Substitutions in a minibinder against a DUF7673 domain-containing protein

The target is a DUF7673 domain-containing protein from Gammaproteobacteria.

Target sequence: MKNYQYEDINLAEMFKKPVPPTDKEIAALRQLIVIAKSDTSQSSKVADFLLSWWNAEECGGFDMRNIWGVDRRIADDMVTVFGLVRRVHLDPLDIDPTFNADFKEIIRYWRPNLRPNR

Starting minibinder sequence: SNSNSPLTEAQFRHLVRELIAILKSRGQYDPKLVTEEQVLEMFKKLYEKNGGDAKAALRDLWRDVLWAQDIKSL

Predicted starting complex, target first:
């Protein structure tokens, strides 16, 4: 008796390591992090974008239409980082542990009422 | 059709061994923390939970084995 489901399973492909982040992808991410640490309305939208990746449950999601409310260069960086997230399935800490301090600063400024133990 | 036939014991064990081999190749598996038989039992439970969807069960299994390793290594 054939089990077509079993014959269609390729574990190596299912759990294939992604290509590591490229220099271009990391540069886009670093630029967004710098912007999110500013206090402008565009910075607020960039913070929403980054924090939706970090922890949407605690920090909230990203309203996709807010990409219309940032400069084109920032929007292009968002597209680059979204492509990175789609491809690598890694959190920012997994990419570079030094981002932990950056994200904590962004949370402290843009989510001041967030409690860590929720 | 036989496309929805349950996995056999041999098929469960083969998939577990292949999954463990990949984890071992990445340095992400210690049999002292989670034995192969424990992984097999986890897979069978996840297979049932996922309504006989082996791919879904394998994705859950991968996550759960890594989590179990992390907790026991603390």
């Amino acid at each position: 008796m054939k089990n077509y489901q079993y014959e269609d399973i390729n574990l190596a492909e299912m759990f294939k390591k992604p290509v590591p982040p490229t220099d271009k992808e990391i540069a886009a991410l670093r630029q967004l992090i710098v912007i999110a640490k500013s206090d402008t309305s565009q910075s607020s939208k960039v913070a929403d974008f980054l924090l939706s990746w970090w922890n949407a449950e605690e920090c909230g999601g990203f309203d996709m239409r807010n990409i219309w409310g940032v400069d084109r260069r920032i929007a292009d960086d968002m597209v680059t980082v979204f492509g990175l997230v789609r491809r690598v399935h890694l959190d920012p800490l997994d990419i570079d542990p030094t981002f932990n301090a950056d994200f904590k600063e962004i949370i402290r400024y843009w989510r001041p009422n967030l409690r860590p133990n929720r | 059709s036989n496309s929805n036939s349950p996995l056999t014991e041999a098929q469960f064990r083969h998939l577990v061994r292949e999954l463990i081999a990949i984890l071992k190749s990445r340095g992400q598996y210690d049999p002292k923390l989670v034995t192969e038989e424990q992984v097999l039992e986890m897979f069978k439970k996840l297979y049932e939970k996922n309504g006989g969807d082996a791919k879904a069960a394998l994705r859950d299994l991968w996550r759960d084995v890594l989590w179990a390793q992390d907790i026991k290594s603390l």

All structures are predicted, and each effect comes from comparing computed interfaces rather than from measurement.

The first mutant carries Q11D, in the binder's first helix, where Gln11 rests against target Tyr6. The substitution is expected to hurt, and the starting design remains the incumbent, the best design so far. The mutant cannot be placed reliably on the target, so its contacts are unknown. A shorter, negatively charged side chain plausibly covers an aromatic ring less well than glutamine does.

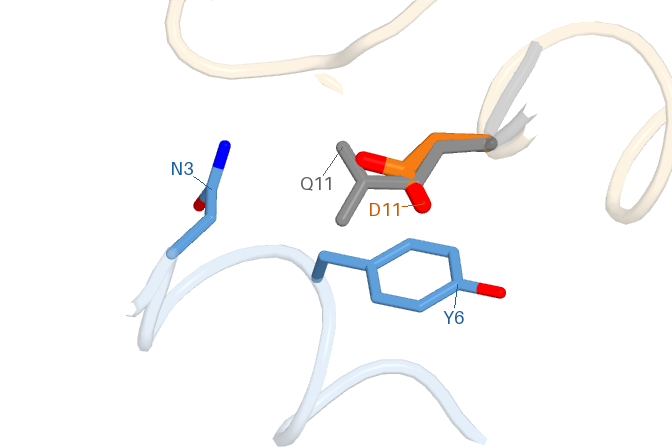
Q11D laid onto the earlier design's pose near target Asn3 and Tyr6, with the old side chain in gray, the new one in orange and target residues in blue. The close-ups each come from a single predicted structure, whose polar contacts are dashed; the text follows the consensus of the predictions, so the two can differ.

P6N alters the binder's N-terminal loop, where Pro6 only grazes target Asn3. No appreciable change is expected, and proline stays. Asn6 forms a backbone hydrogen bond to target Asn3, and binder Lys55 gains a hydrogen bond to the backbone of target Asp8. Such exposed bonds may do little more than replace bonds to water.

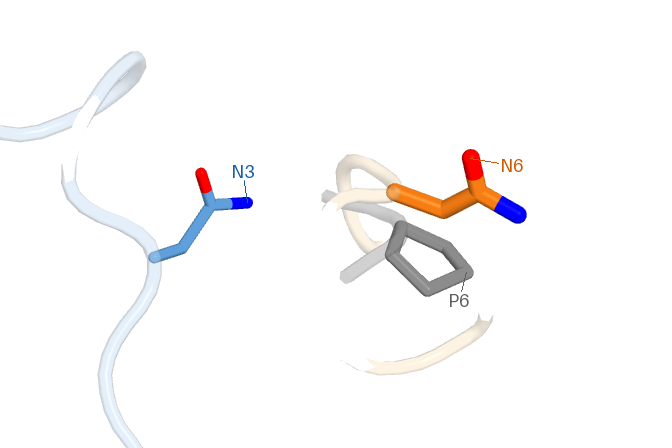
P6N beside target Asn3.

In the first helix, L15I replaces a leucine that lies against target Tyr6 and Ile9. The mutant comes out level with the incumbent and is set aside. Ile15 retains only the Tyr6 contact. Farther off, binder Asp70 forms a salt bridge with target Lys104, while binder Ile71 and Lys72 meet target Leu93 and Asp91, respectively. These gains may offset the local loss.

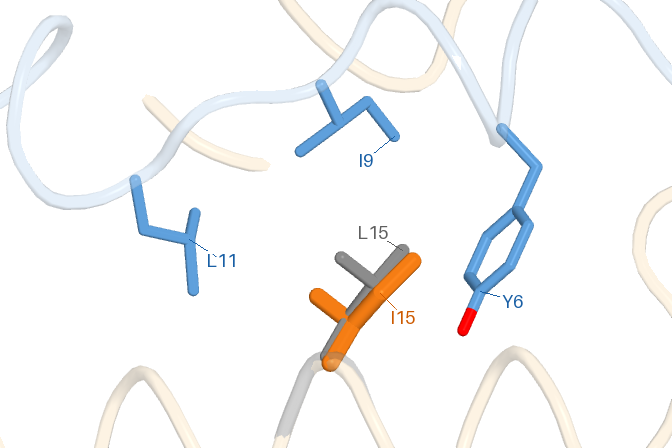
L15I with target Tyr6, Ile9 and Leu11, the old binder laid onto the new pose.

A54Y falls at the start of the third helix, where binder Ala54 touches target Gln5 and hydrogen-bonds to it through the backbone. Tyrosine is expected to hurt and is not kept. No dependable arrangement of the complex emerges, possibly because the ring is too large for a site so close to the target chain.

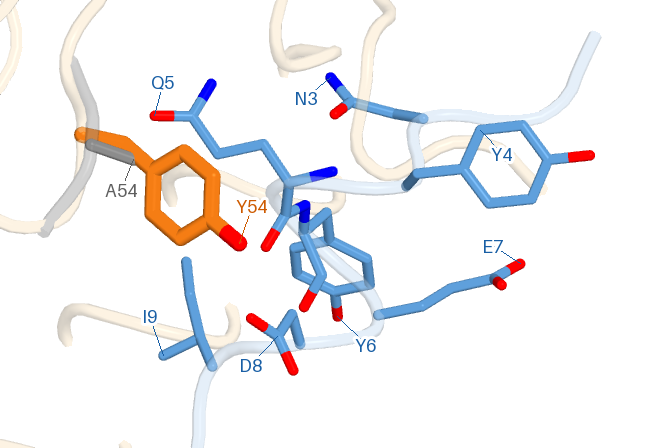
A54Y laid onto the earlier design's pose, alongside target residues Asn3 through Ile9.

Near the binder's N terminus, N2S changes an asparagine that has no persistent contact with the target. The predicted effect is neutral, leaving the incumbent in place. Ser2 likewise finds no lasting partner, which probably explains why the exchange matters so little.

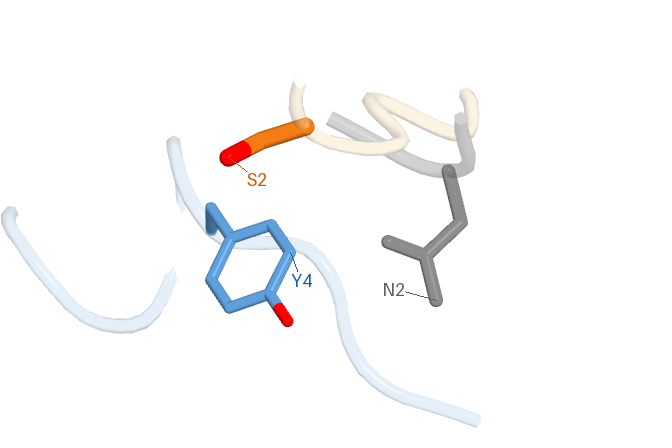
N2S near target Tyr4, with the old binder superposed on the new pose.

The next mutant, I22Q, puts a polar residue where Ile22 of the first helix meets target Leu11. It is expected neither to help nor to hurt, and isoleucine is retained. Gln22 still contacts Leu11 and also reaches target Ala12, suggesting that its methylene groups can stand in for the hydrophobic side chain.

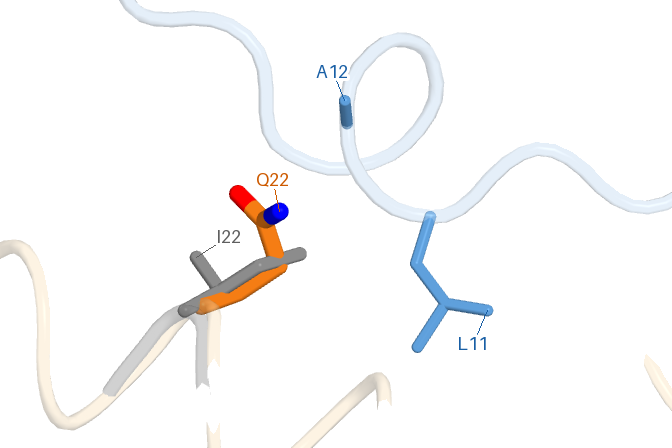
I22Q with target Leu11 and Ala12, the old binder laid onto the new pose.

D53N removes a charge from the loop before the third helix, where binder Asp53 brushes target Gln5. The prediction is essentially unchanged, and the substitution is dropped. Asn53 makes the same marginal contact, so the charge appears unimportant here.

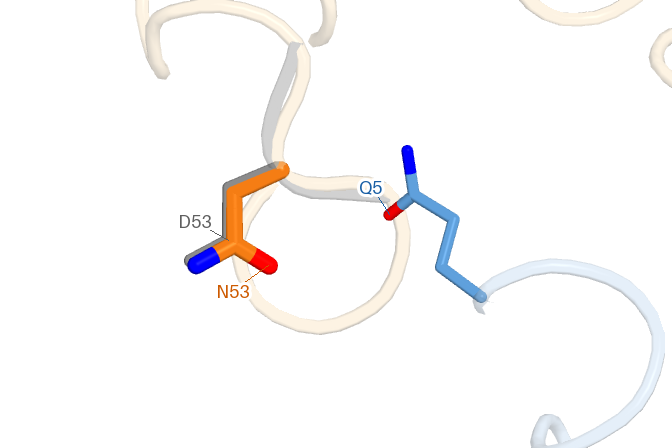
D53N beside target Gln5, with the old binder overlaid on the new pose.

Binder Ser5, in the N-terminal loop, makes a backbone hydrogen bond to target Asn3, and S5V gives it a branched, nonpolar side chain. This mutant is on a par with the incumbent, which stands. Val5 leans against Asn3 in place of the hydrogen bond, apparently an even trade.

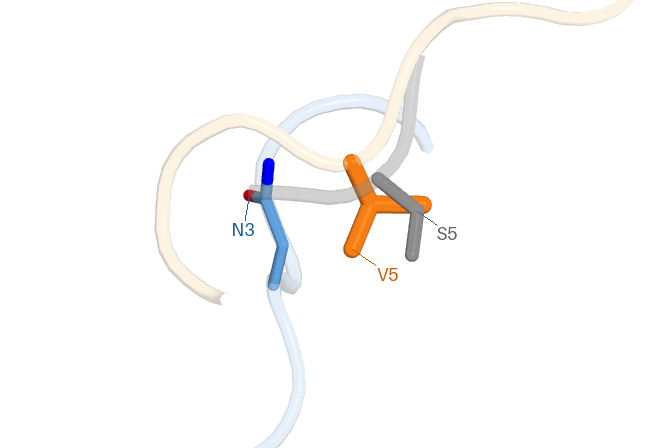
S5V next to target Asn3, the old binder laid onto the new pose.

N2L returns to binder Asn2, which lacks a stable partner on the target. Leucine brings no expected advantage and is not adopted. It does settle against target Lys2 and Tyr4, and binder Pro6 gains a backbone hydrogen bond to target Asn3. The cost of ordering flexible chain ends may cancel what these contacts provide.

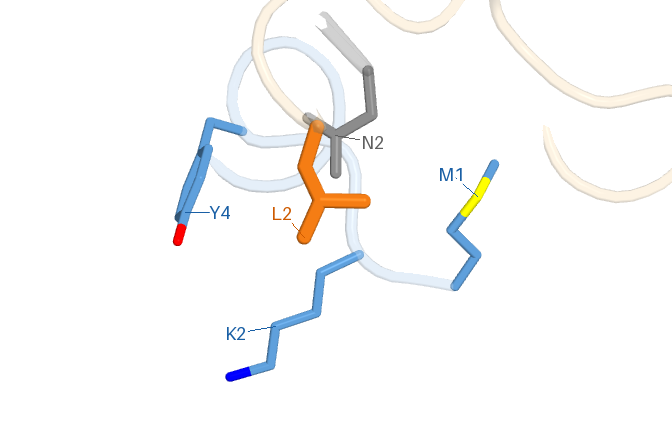
N2L with target Met1, Lys2 and Tyr4.

With L15F, an aromatic ring replaces the first-helix leucine that contacts target Tyr6 and Ile9. The change is expected to hurt, so Leu15 stays. The mutant's position on the target is uncertain. Since isoleucine is tolerated, the likely difficulty is the size and rigid shape of phenylalanine.

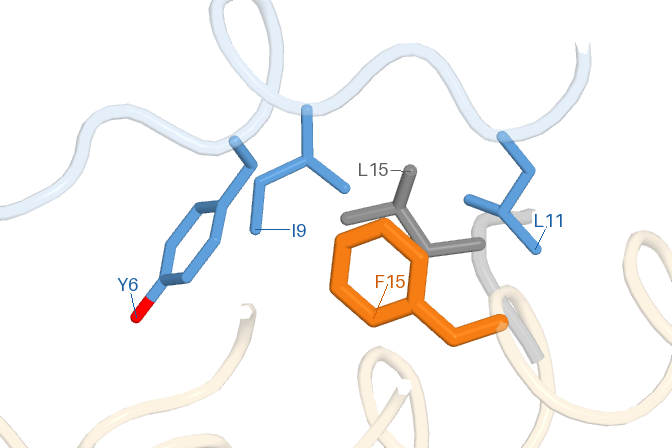
L15F among target Tyr6, Ile9 and Leu11.

H14R changes the neighbouring binder residue, His14, which also sits against target Tyr6. Little difference is predicted, and the incumbent is unchanged. Arg14 only skims the tyrosine, which suggests that close contact from this position is dispensable.

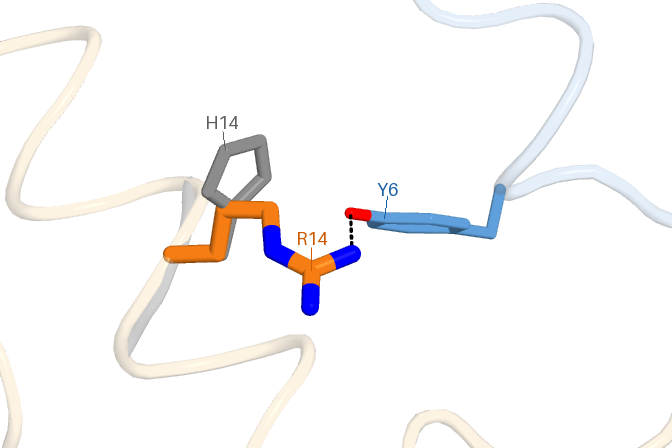
H14R beside target Tyr6, with the old binder superposed on the new pose.

A54P revisits the start of the third helix, where binder Ala54 has its contact and backbone hydrogen bond with target Gln5. Proline is expected to help, and this mutant becomes the incumbent. Pro54 lies against target Ile9, and binder Gln28 gains a contact with target Asp94. Proline cannot donate a backbone hydrogen bond, but it often suits the first turn of a helix. Its compact ring may steady that turn and supply nonpolar surface where tyrosine seems too bulky.

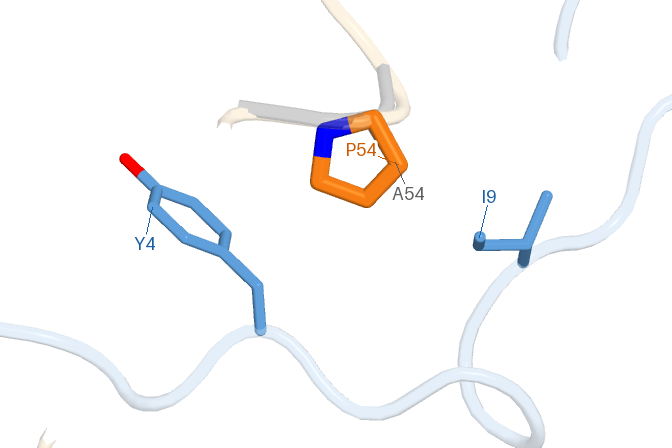
A54P with target Tyr4 and Ile9, the old binder laid onto the new pose.

On the Pro54 background, D70M alters the far end of the third helix, where Asp70 touches and hydrogen-bonds to target Trp54. The substitution is expected to help greatly and is carried forward. Met70 nestles among target Trp54, Phe103, Lys104 and Ile107. A flexible, nonpolar side chain probably suits this largely hydrophobic patch much better than a carboxylate, which is costly to remove from water. Elsewhere, binder Lys49 gains a salt bridge with target Glu57, and binder Arg63 and Trp67 reach target Asp91 and Cys59, respectively. Binder Gln28 loses its hydrogen bond and packing with target Asp94.

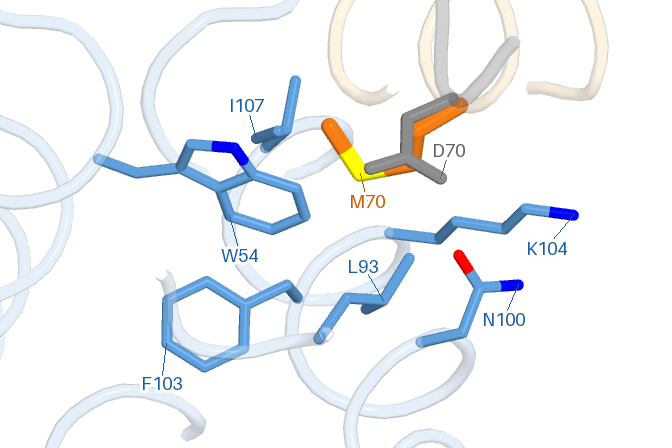
D70M with target Trp54, Leu93, Asn100, Phe103, Lys104 and Ile107.

One helical turn earlier, L66K replaces a binder leucine that scarcely reaches target Asp94. Lysine is expected to help, and it joins Pro54 and Met70 in the incumbent. Lys66 forms salt bridges with target Asp91 and Asp94, and the benefit likely comes from giving this acidic pair a complementary charge. Binder Asp53 and Pro54 also pick up target Tyr4, while Pro54 loses a contact with target Gln5 and binder Ser5 loses its backbone hydrogen bond to target Asn3.

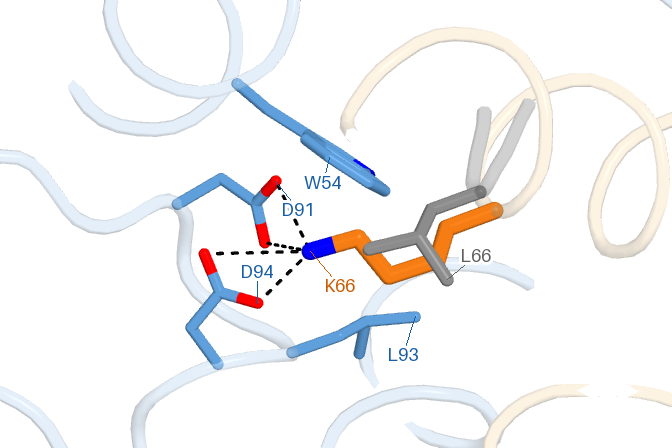
L66K with target Trp54, Asp91, Leu93 and Asp94.

R59H shortens a third-helix arginine that lies along target Met14 and Phe15 and hydrogen-bonds to the Met14 backbone. The mutant roughly matches the incumbent and does not replace it. His59 keeps only the packing against Met14, so the arginine's other interactions seem to add little.

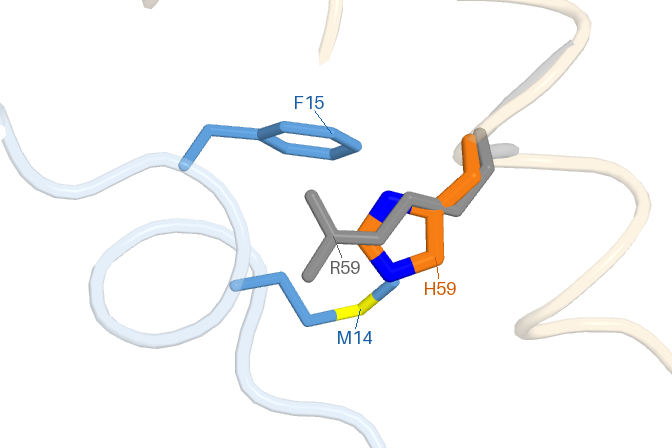
R59H beside target Met14 and Phe15.

In the loop after the first helix, Q28W replaces a glutamine that hydrogen-bonds to the backbone of target Leu93. No net effect is expected, and Gln28 remains. Trp28 preserves the bond and spreads over target Leu93, Asp94 and Pro97. Binder Ser5 regains its bond to target Asn3, and binder Pro54 and Met70 touch target Gln5 and Asn100, respectively, but binder Asp53 and Pro54 let go of target Tyr4. The contacts do not readily explain why the added surface brings no benefit.

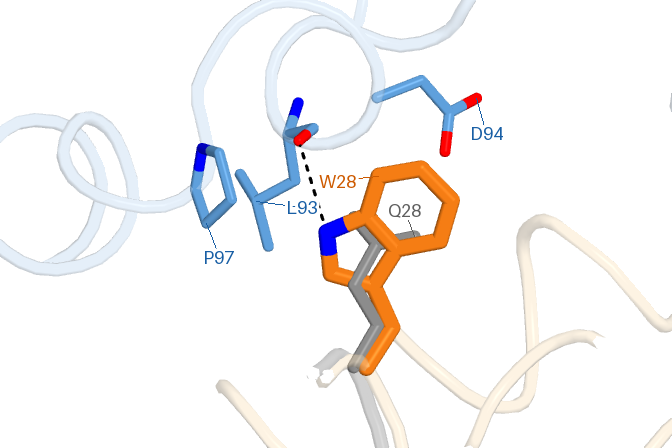
Q28W with target Leu93, Asp94 and Pro97.

L15D introduces a charge where binder Leu15 packs against target Tyr6 and Ile9. Aspartate is expected to hurt and is discarded. Asp15 makes only glancing contact with target Tyr6, Ile9 and Leu11. Binder Asp53 and Pro54 lose target Tyr4, although binder Ile71 gains target Leu114. The short carboxylate probably leaves a hydrophobic surface poorly covered. Together with the isoleucine and phenylalanine mutants, this points to a need for a medium-sized aliphatic side chain.

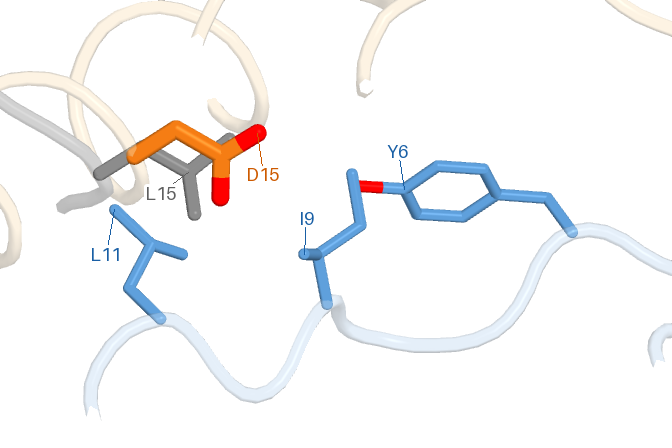
L15D among target Tyr6, Ile9 and Leu11.

The best design overall combines A54P, D70M and L66K. Together they are expected to help greatly relative to the starting design, and the interface is predicted with confidence.

Final minibinder sequence: SNSNSPLTEAQFRHLVRELIAILKSRGQYDPKLVTEEQVLEMFKKLYEKNGGDPKAALRDLWRDVKWAQMIKSL

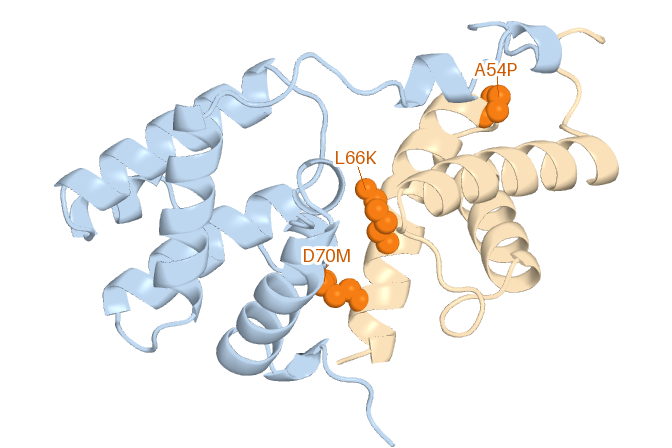
The whole final complex, with the target in pale blue, the binder in pale orange and the side chains that differ from the start as orange spheres.

The predictions favor a binder that covers two largely hydrophobic regions of this target and complements the nearby acidic residues. The first region, target Tyr6, Ile9, Leu11, Met14 and Phe15, is met by binder residues including Leu7, Gln11, Leu15, Leu19, Ile22, Pro54, Leu58 and Trp62. Here the preferred choices are leucine or isoleucine at position 15, glutamine over aspartate at 11, and proline at 54. The second region, around target Trp54, Phe103 and Ile107, favors a nonpolar side chain such as methionine at binder position 70, the largest predicted gain from one substitution. Binder Trp67 and Leu74 pack alongside it, though their contributions are untested. Target Asp91 and Asp94 favor a positive side chain such as lysine at position 66, and target Glu57 pairs with binder Lys49 and Arg63 in the modelled complex.

The predictions argue against aspartate at binder positions 11, 15 and 70, and against large aromatic rings at 15 and 54. The substitutions tried at positions 2, 5, 6, 14, 22, 28, 53 and 59 make little difference, even when they add contacts. Matching side-chain size, polarity and charge to the main patches appears to matter more for predicted binding than extending the edges of the interface.